# Side-chain changes in an antibody Fv against a Nannocystis protein

The target is a putative lipoic acid-binding regulatory protein from Nannocystis, or possibly one domain of it: MSGSTHRPDETRRAPAREAILAAHNFPGEYTIKAFGPADDEFRVAAVDLAHGVVGPARLVVSERRTRSGDRLCLTLTLHAEQVEEVEEVYARLYSLPAVLLIF

The starting binder is an antibody Fv: VH: QVQLVQSGAEVKKPGASVKVSCKASGYTFLAYYMHWVRQAPGQGLEWIGYIDPYYGDTYYNQKFKNRVTMTRDTSTSTAYMELSRLRSEDTAVYYCARDSTPHTPGGLGFDIWGQGTTLTVSS VL: DIQMTQSPSSLSASVGDRVTITCKASQSVSENKINLLNWYQQKPGKAPKLLIYAAEFLESGVPSRFSGSGSGTDFTLTISPVQAEDFATYYCQQGLRTPYTFGAGTKLELK

Backbone model:
């Protein structure tokens, strides 16, 4: 299967396993950006689901909020042991009702 | 250190071709799309196209579609852009630039840029 | 293609000033309520440097005196207070769809 690519006019989606494995070594770091509303419900939910996969010791979270206070960008750095952890975090983030975009 | 290092300046005559290289280091080459952008003297930035370094798929700005070819060598982590049938208006600095997000093109801009390659096309 | 119009084309300022640069897209550059509009700084002889992504989010290492705002088609880069190292040309760029067009640039000069 080809790697995850976002072409013009296509819905964004998680990268294919093949592309992740070709480009990343495991154990290793993998970074995901998730955009959503700037509220604690979204932030806590997104961080908790990532913790549920890799655990708190293997997750680094940073965030940026807009000055207007309506949007949040979470940068999730996973210290993943295997590709399945990356895939599961993507799957859980895409299932989160409040998420707006994932990169 | 994460960096993109480009080949040196080129002087060409109209009708010739040029091939610019862009060597990536310090990051996983296959994970990030590579874009090419040019800037004519005293002018703004113009997007030329991108290449997916893993699959080799390309997308070109229609302005250049019949004259530009983007390739890469995954074993040397190097991207290439070739521009053919050169004209004087192709005189510009040519940049390679890494997409800021892995495995997807566009969206959040380009976070790492090469130093630029100056192309002069004159008779 | 989405056209990006920047204004002004140039402006002069002193260190300590507040400056505002605008960027207008010919069509909305939003996807799912996120504005895919980026700002770059370029100094003479140097490559552009990403400052702001998705209209409002500062790239890592960019000072907080830079801020972005706007939505849909109308966007603003603000520098406050201007520092000596901020005299440069600023470009907006839309990331929604190819070709990923840039504005023509705004040159910020020392008064």
């Amino acid at each position: 299967m080809s790697g995850s690519t976002h072409r013009p006019d296509e819905t964004r989606r998680a990268p294919a396993r093949e592309a992740i494995l070709a480009a990343h070594n495991f154990p290793g770091e993998y970074t995901i950006k998730a955009f959503g509303p700037a509220d604690d419900e979204f932030r806590v939910a997104a961080v908790d689901l990532a913790h549920g996969v890799v655990g708190p010791a293997r997750l680094v979270v940073s965030e940026r909020r807009t000055r207007s206070g309506d949007r949040l960008c979470l940068t999730l750095t996973l210290h993943a042991e295997q590709v399945e952890e990356v895939e599961e975090v993507y799957a859980r983030l895409y299932s989160l009702p409040a998420v707006l975009l994932i990169f | 250190q994460v960096q993109l290092v480009q080949s040196g300046a080129e002087v060409k005559k109209p009708g010739a071709s040029v091939k610019v290289s862009c060597k990536a280091s310090g990051y996983t080459f296959l994970a990030y799309y590579m874009h090419w952008v040019r800037q004519a003297p005293g002018q703004g930035l113009e997007w030329i196209g991108y290449i997916d370094p893993y699959y080799g798929d390309t997308y070109y700005n229609q302005k250049f579609k019949n004259r530009v070819t983007m390739t890469r060598d995954t074993s040397t982590s190097t991207a290439y852009m070739e521009l053919s049938r050169l004209r004087s208006e192709d005189t510009a600095v040519y940049y390679c630039a890494r997409d800021s997000t892995p495995h997807t093109p566009g969206g959040l801009g380009f976070d790492i840029w090469g130093q630029g390659t100056t192309l002069t096309v004159s008779s | 293609d989405i056209q990006m119009t920047q204004s002004p084309s140039s402006l002069s300022a002193s260190v300590g000033d507040r400056v505002t640069i605008t960027c207008k897209a010919s069509q909305s550059v939003s996807e799912n309520k996120i504005n895919l509009l980026n700002w770059y700084q370029q100094k003479p002889g140097k490559a552009p440097k990403l400052l702001i992504y998705a209209a409002e989010f500062l790239e890592s290492g960019v000072p907080s005196r830079f801020s972005g705002s706007g939505s849909g088609t109308d966007f603003t880069l603000t520098i406050s207070p201007v520092q000596a190292e901020d005299f440069a040309t600023y470009y907006c760029q839309q990331g929604l769809r190819t070709p990923y067009t840039f504005g023509a640039g705004t040159k910020l000069e020392l008064k």

Binder residues carry H: or L: for the heavy or light chain, and target residues have no prefix. Numbering is sequential along each chain. All structures here are computed models, and the binding outcomes are predictions drawn from them, not measurements.

In the starting model, the heavy chain lies against the target helix around Ala19 and Ala23, while CDR-H3 also reaches Arg12 and the strand residues Phe35 and Phe103. The light chain shares that strand surface, with CDR-L1 at Leu100 and Leu101 and CDR-L2 along the stretch from Arg64 to Cys73.

## H:p.Thr101Val

In silico, H:p.Thr101Val should leave affinity about where it is. Valine has nearly the shape of threonine and rests against Phe103 as before, which suggests that the hydroxyl adds little at this CDR-H3 position. The starting Fv remains the working design.

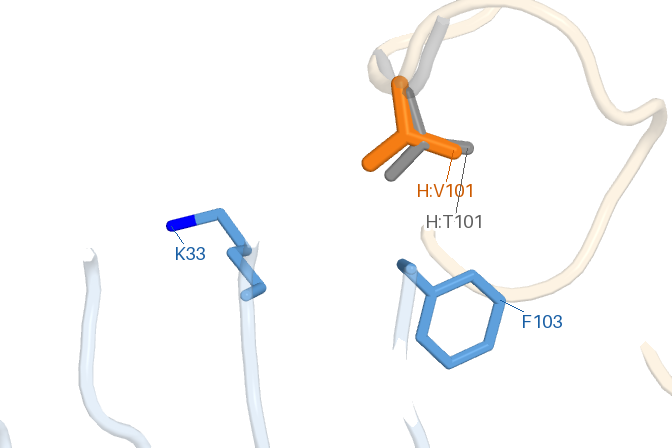
H:p.Thr101Val beside Lys33 and Phe103, with the old side chain gray, the new one orange and target residues blue. Throughout, dashed lines are the polar contacts of just the one model drawn; some don't hold up in repeat predictions, and the text doesn't count them.

## L:p.Leu96His

For binding to the target, L:p.Leu96His is predicted to be beneficial. The CDR-L3 leucine has no steady target contact, whereas histidine just grazes Arg12. The backbone of H:Pro105 also gains a hydrogen bond to that arginine, while H:Tyr55 loses Ser2. The benefit may be indirect, with a more polar neighbor helping Arg12 settle against CDR-H3. This mutant becomes the working design.

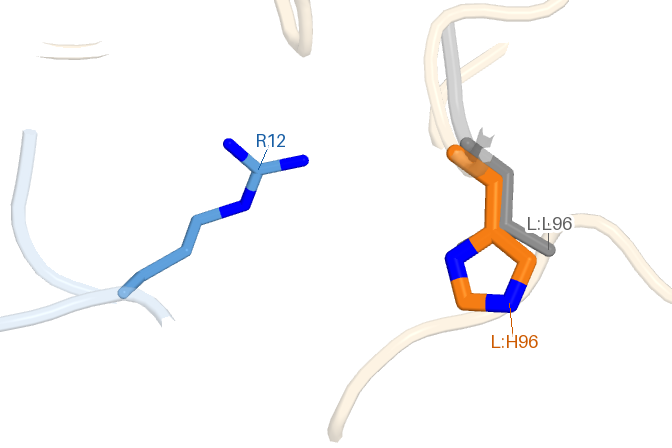
L:p.Leu96His with target Arg12.

## H:p.Thr28Val

After H:p.Thr28Val, the binder is expected to lose affinity relative to the working design. Both side chains touch Ala23 from CDR-H1, so the contacts do not explain the loss. Threonine does hydrogen-bond to the Ala23 backbone in the starting model, which hints that a polar group suits this spot. The threonine stays.

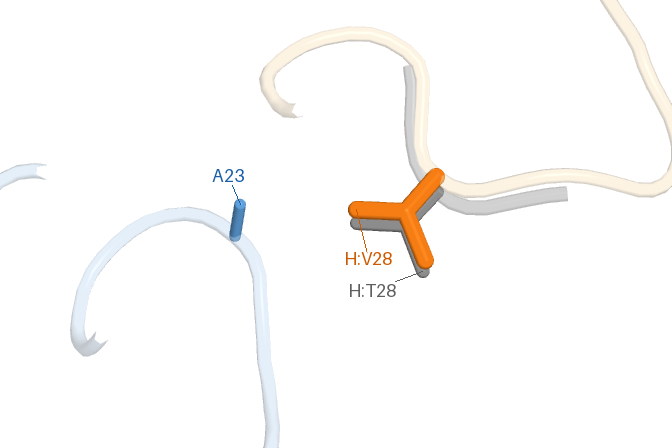
H:p.Thr28Val next to target Ala23.

## H:p.Thr101Val again

Introduced into the binder that now carries L:His96, H:p.Thr101Val leaves predicted affinity essentially conserved. Valine again keeps the Phe103 contact. H:Thr104 now meets Phe103 too, and H:Pro105 meets His6, but these additions bring no clear advantage and the change is not kept.

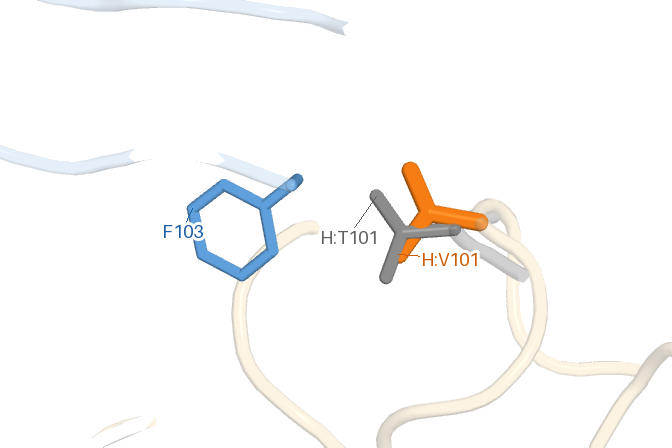
H:p.Thr101Val with target Phe103.

## H:p.Tyr54His

In silico, H:p.Tyr54His should raise affinity for the target. The CDR-H2 tyrosine lies across Glu18, Ala19 and Ala22 on the helix, and histidine keeps only the alanines. A smaller ring may fit their shallow surface without crowding Glu18, though no new contact accounts for the gain. The change joins L:His96 in the working design.

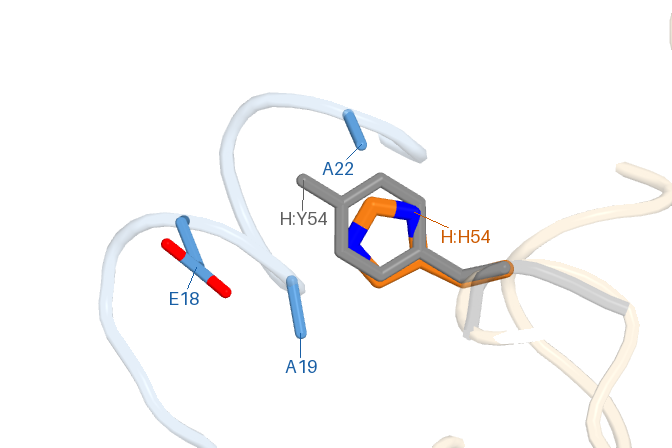
H:p.Tyr54His beside target Glu18, Ala19 and Ala22.

## L:p.Leu36Met

For binding, L:p.Leu36Met is predicted to be harmful. The CDR-L1 leucine sits just within reach of Arg12, Leu101 and Phe103, and methionine makes firmer contact with Phe103. However, L:Glu31 loses Leu101, L:Ala54 loses Phe35, and the L:Thr98 backbone loses its hydrogen bond to Arg7. The longer chain seems to gain its contact by unsettling others, so leucine is retained.

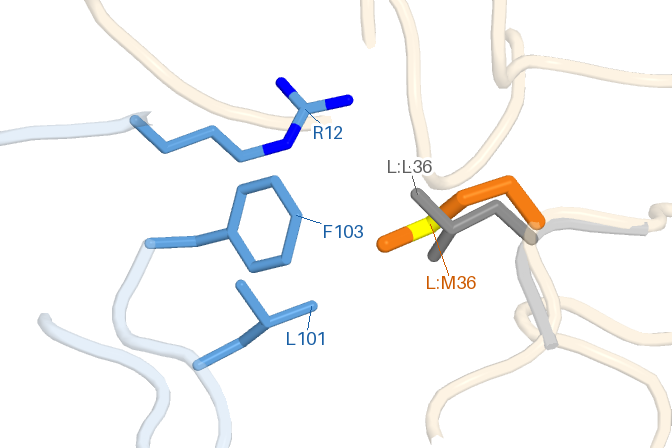
L:p.Leu36Met among target Arg12, Leu101 and Phe103.

## H:p.Pro102Arg

After H:p.Pro102Arg, modeled affinity is about level with the working design. Proline only skims Thr31 from CDR-H3, while arginine lies against Tyr30 and Thr31 and hydrogen-bonds to the Thr31 backbone. Other contacts shift along the target's N-terminal loop, where L:Thr98 loses its hydrogen bonds to Arg7 and Glu10. Gains and losses plausibly cancel, and the proline stays.

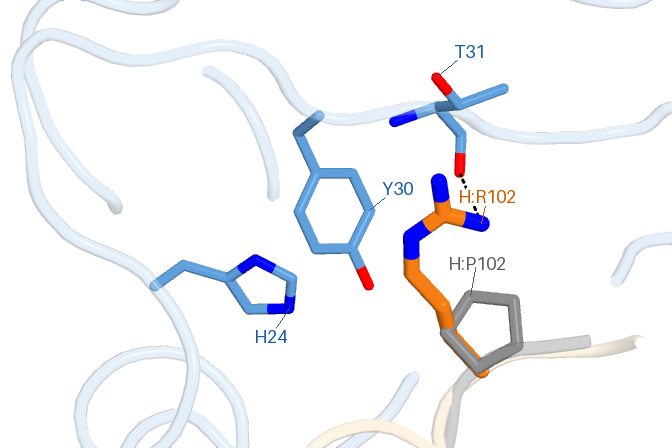
H:p.Pro102Arg with target His24, Tyr30 and Thr31.

## L:p.Glu31Ile

Introduced into CDR-L1, L:p.Glu31Ile compromises predicted affinity. Glutamate forms a salt bridge with Arg12 and also leans on Leu101. Isoleucine preserves only the Leu101 contact, and nearby L:Asn32 loses Leu101 while L:Ile34 loses Arg71. Removing the charge partner of Arg12 is the likeliest cost, and the working design keeps glutamate.

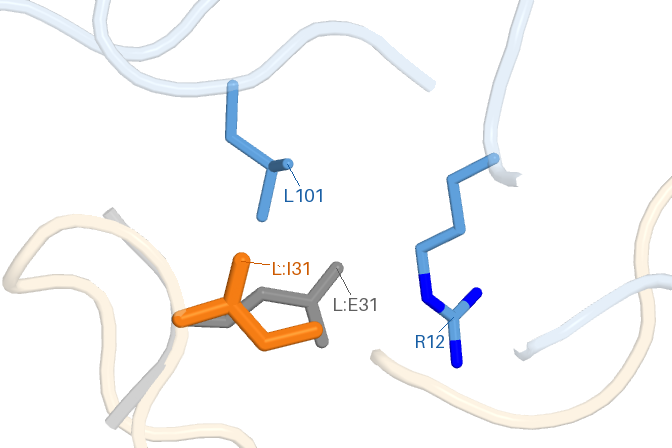
L:p.Glu31Ile beside target Arg12 and Leu101.

## H:p.Leu108Ala

In silico, H:p.Leu108Ala should lower affinity for the target. This CDR-H3 leucine spans Phe35 and Phe103, but alanine reaches only Phe103. L:Leu36 closes on Phe103, while other CDR-L1 contacts with Leu101 and Arg71 lapse. The aromatic patch appears to need a larger nonpolar side chain here, so the mutant is set aside.

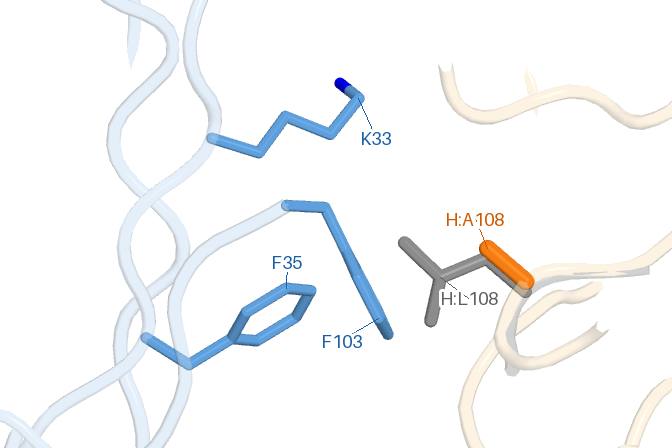
H:p.Leu108Ala with target Lys33, Phe35 and Phe103.

## L:p.Thr98Ser

For binding to the target, L:p.Thr98Ser is computed to be beneficial. Serine keeps the side-chain and backbone hydrogen bonds from this CDR-L3 position to Glu10, although the backbone bond to Arg7 goes. Glu10 also gains a hydrogen bond from H:Tyr50 and contact with H:Pro105, and L:Leu36 settles against Phe103. Dropping the methyl group may let Glu10 sit more snugly between the two chains. The change is carried into the working design.

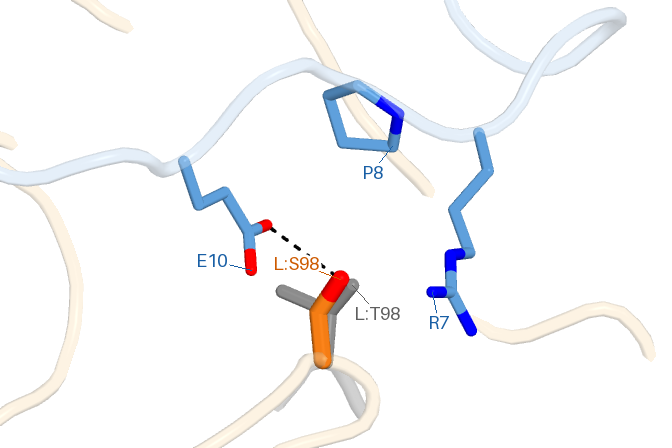
L:p.Thr98Ser alongside target Arg7, Pro8 and Glu10.

## L:p.Phe57Leu

After L:p.Phe57Leu, the binder is expected to roughly match the working design in affinity. Leucine holds on to Phe35, Arg64, Thr66 and Cys73 but gives up the ring's reach to Arg65, Arg71 and Leu72. Hydrogen bonds appear from L:Tyr53 to Arg64 and from L:Glu56 to the Arg67 backbone, and L:Glu56 is no longer close to the like-charged Asp70. These adjustments around CDR-L2 may offset the lost packing. Phenylalanine stays.

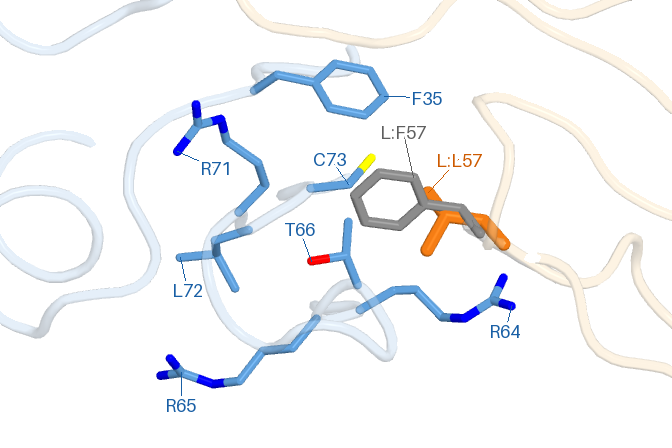
L:p.Phe57Leu with target Phe35, Arg64 to Thr66, and Arg71 to Cys73.

## L:p.Lys33Gly

Introduced into CDR-L1, L:p.Lys33Gly leaves predicted affinity about the same. This position hydrogen-bonds to Arg71 through its backbone, which glycine does as well. The lysine side chain therefore looks dispensable, but removing it offers no clear gain and the working design is unchanged.

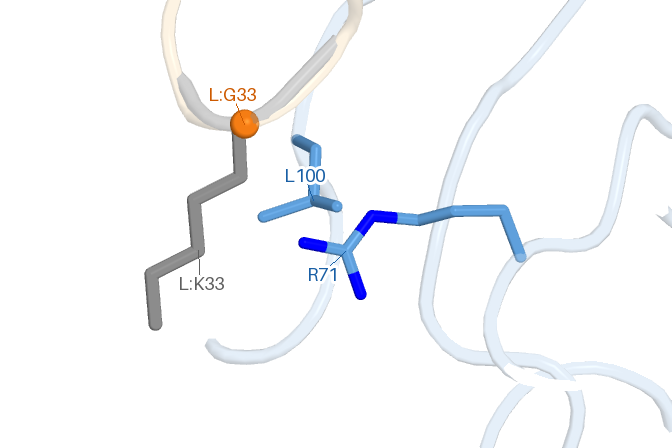
L:p.Lys33Gly near target Arg71 and Leu100.

## L:p.Ser60Phe

In silico, L:p.Ser60Phe should not appreciably alter affinity. Serine in CDR-L2 only brushes Arg64, and the much larger phenylalanine does no more. The position seems too peripheral for the ring to find a surface to cover, and serine is kept.

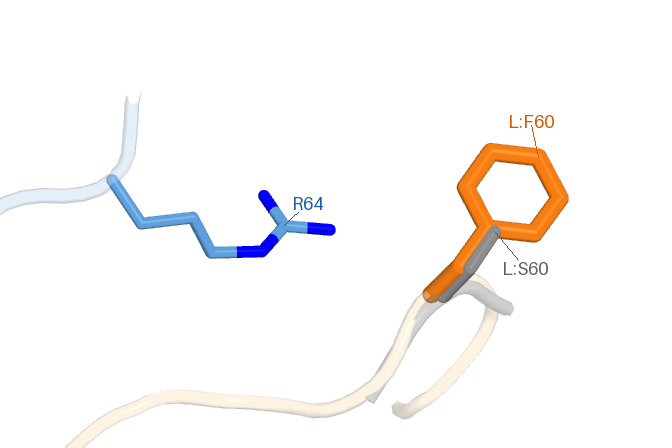
L:p.Ser60Phe with target Arg64.

## L:p.Ile34Asp

For binding, L:p.Ile34Asp is predicted to be severely harmful. The CDR-L1 isoleucine nestles among Phe35, Arg71, Leu100 and Leu101. Aspartate forms a salt bridge with Arg71 and still touches Phe35 and Leu101, but loses Leu100. Farther off, H:Tyr50 and H:Pro105 release Glu10. Stripping water from a carboxylate in such a nonpolar setting probably costs far more than the ion pair returns, and isoleucine remains.

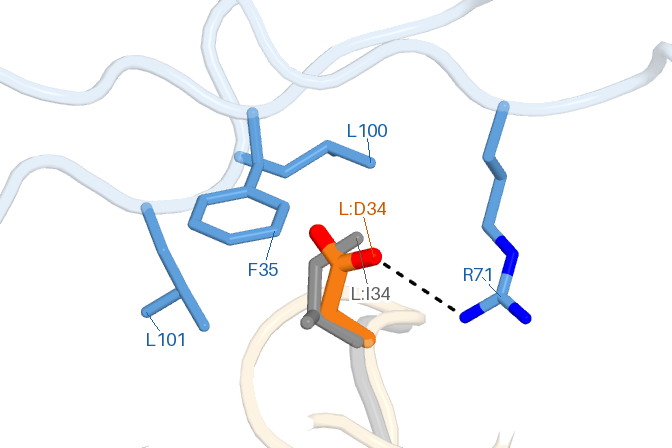
L:p.Ile34Asp among target Phe35, Arg71, Leu100 and Leu101.

## H:p.His103Tyr

After H:p.His103Tyr, computed affinity is on a par with the working design. Either ring contacts Pro15 and Ala19 from CDR-H3 and hydrogen-bonds to His24. Tyrosine adds packing against His24 and Tyr30, but H:His54 loses Ala22. Both polar aromatics seem able to do this job, and histidine is retained.

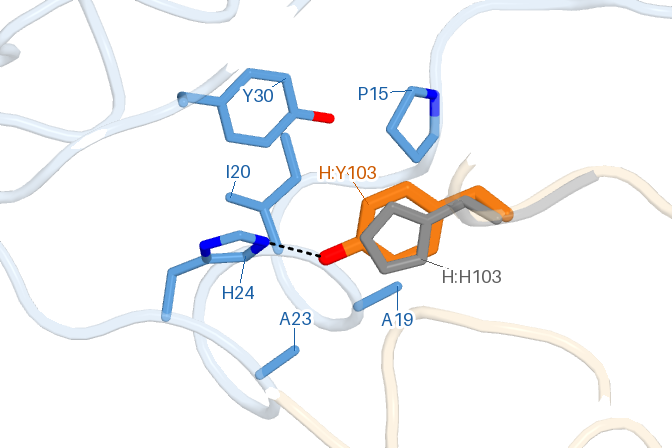
H:p.His103Tyr with target Pro15, Ala19, Ile20, Ala23, His24 and Tyr30.

## L:p.Ala54Met

Introduced into CDR-L2, L:p.Ala54Met reduces predicted affinity. Alanine sits against Phe35, and methionine extends to Phe103 as well. Despite some gains elsewhere, L:Leu36 loses Phe103 and L:Phe57 loses Arg64 and Arg65. As at L:Leu36, a longer side chain may be displacing its neighbors on an already occupied surface. The mutant is dropped.

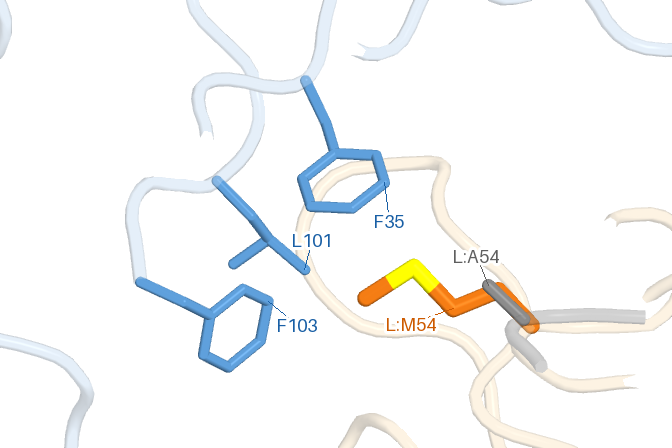
L:p.Ala54Met beside target Phe35, Leu101 and Phe103.

## L:p.Lys33Asp

In silico, L:p.Lys33Asp should leave affinity much as it is. A salt bridge with Arg71 replaces the backbone hydrogen bond to the same residue, and L:Asn32 loses Leu101. The trade appears even, and together with the glycine mutant it suggests a tolerant position. Lysine stays.

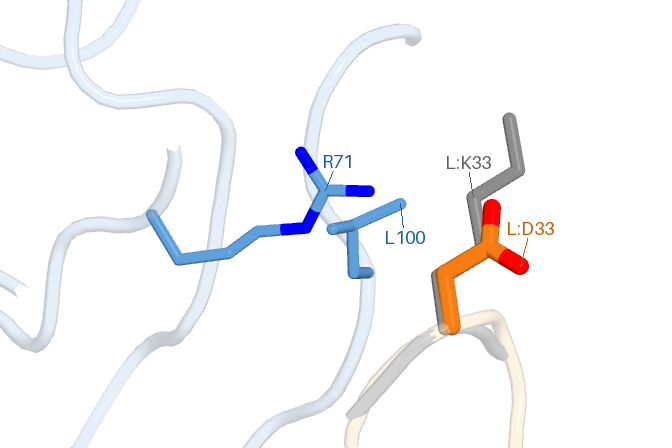
L:p.Lys33Asp near target Arg71 and Leu100.

## H:p.Gly107Glu

For binding to the target, H:p.Gly107Glu is predicted to be very harmful. The CDR-H3 glycine makes only glancing contact with Arg12 and Phe103. Glutamate pairs with Arg12 and presses against Phe103, but the hydrogen bonds from H:Thr104 to Arg12 and from H:Tyr50 to Glu10 disappear, as does the contact of H:Tyr55 with Ala19. The charged side chain probably intrudes on an existing network, and the loop may also need the backbone freedom of glycine. The change is not kept.

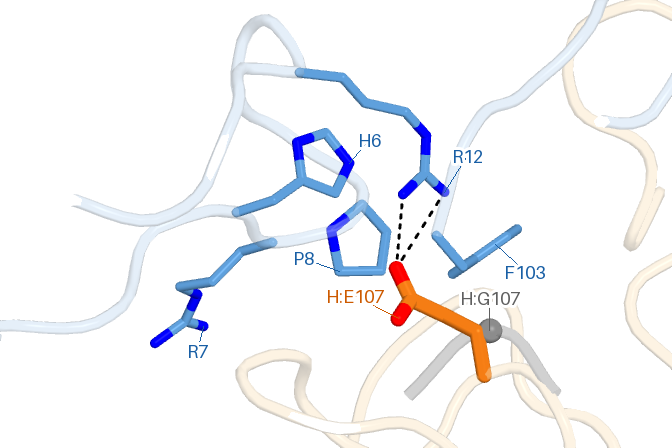
H:p.Gly107Glu with target His6, Arg7, Pro8, Arg12 and Phe103.

## The resulting design

The best design combines H:p.Tyr54His with L:p.Leu96His/p.Thr98Ser and is predicted to bind far better than the starting Fv: VH: QVQLVQSGAEVKKPGASVKVSCKASGYTFLAYYMHWVRQAPGQGLEWIGYIDPHYGDTYYNQKFKNRVTMTRDTSTSTAYMELSRLRSEDTAVYYCARDSTPHTPGGLGFDIWGQGTTLTVSS VL: DIQMTQSPSSLSASVGDRVTITCKASQSVSENKINLLNWYQQKPGKAPKLLIYAAEFLESGVPSRFSGSGSGTDFTLTISPVQAEDFATYYCQQGHRSPYTFGAGTKLELK

Its interface is modeled with confidence. Glu10 receives hydrogen bonds from H:Tyr50, L:Ser98 and L:Tyr100, while Arg12 is held by L:Glu31, H:Thr104 and the backbones of H:Pro105 and L:Gly95.

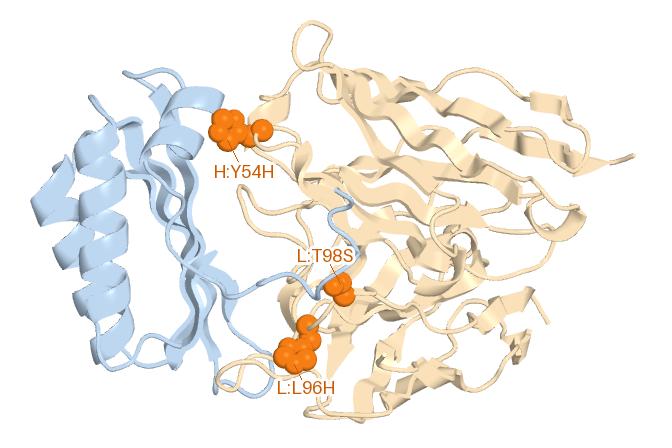
The whole final complex, with the target pale blue, the binder pale orange and side chains that differ from the start as orange spheres.

## What this target wants from a binder

The predictions favor well-fitted nonpolar cover over Phe35, Leu100, Leu101 and Phe103. L:Ile34 and H:Leu108 supply the aliphatic bulk, and placing a charge at the first or trimming the second is penalized. Beside them, L:Leu36 and the small L:Ala54 both fare better than methionine.

Around Glu10 and Arg12, the models favor an uncrowded polar network, with an acid at L:Glu31, histidine at L:His96, a small hydroxyl at L:Ser98 and no side chain at H:Gly107. Along the helix they prefer the compact ring of H:His54 and the polar H:Thr28, and accept either histidine or tyrosine at H:His103. H:Thr101, H:Pro102, L:Lys33, L:Phe57 and L:Ser60 also tolerate the replacements tried, without clear benefit.

Above all, the predictions argue against adding an acid merely because a target arginine is within reach. Both of the largest predicted losses come with a new salt bridge, and the favored designs keep the hydrophobic patch covered and the hydrogen bonds to Glu10 and Arg12 intact.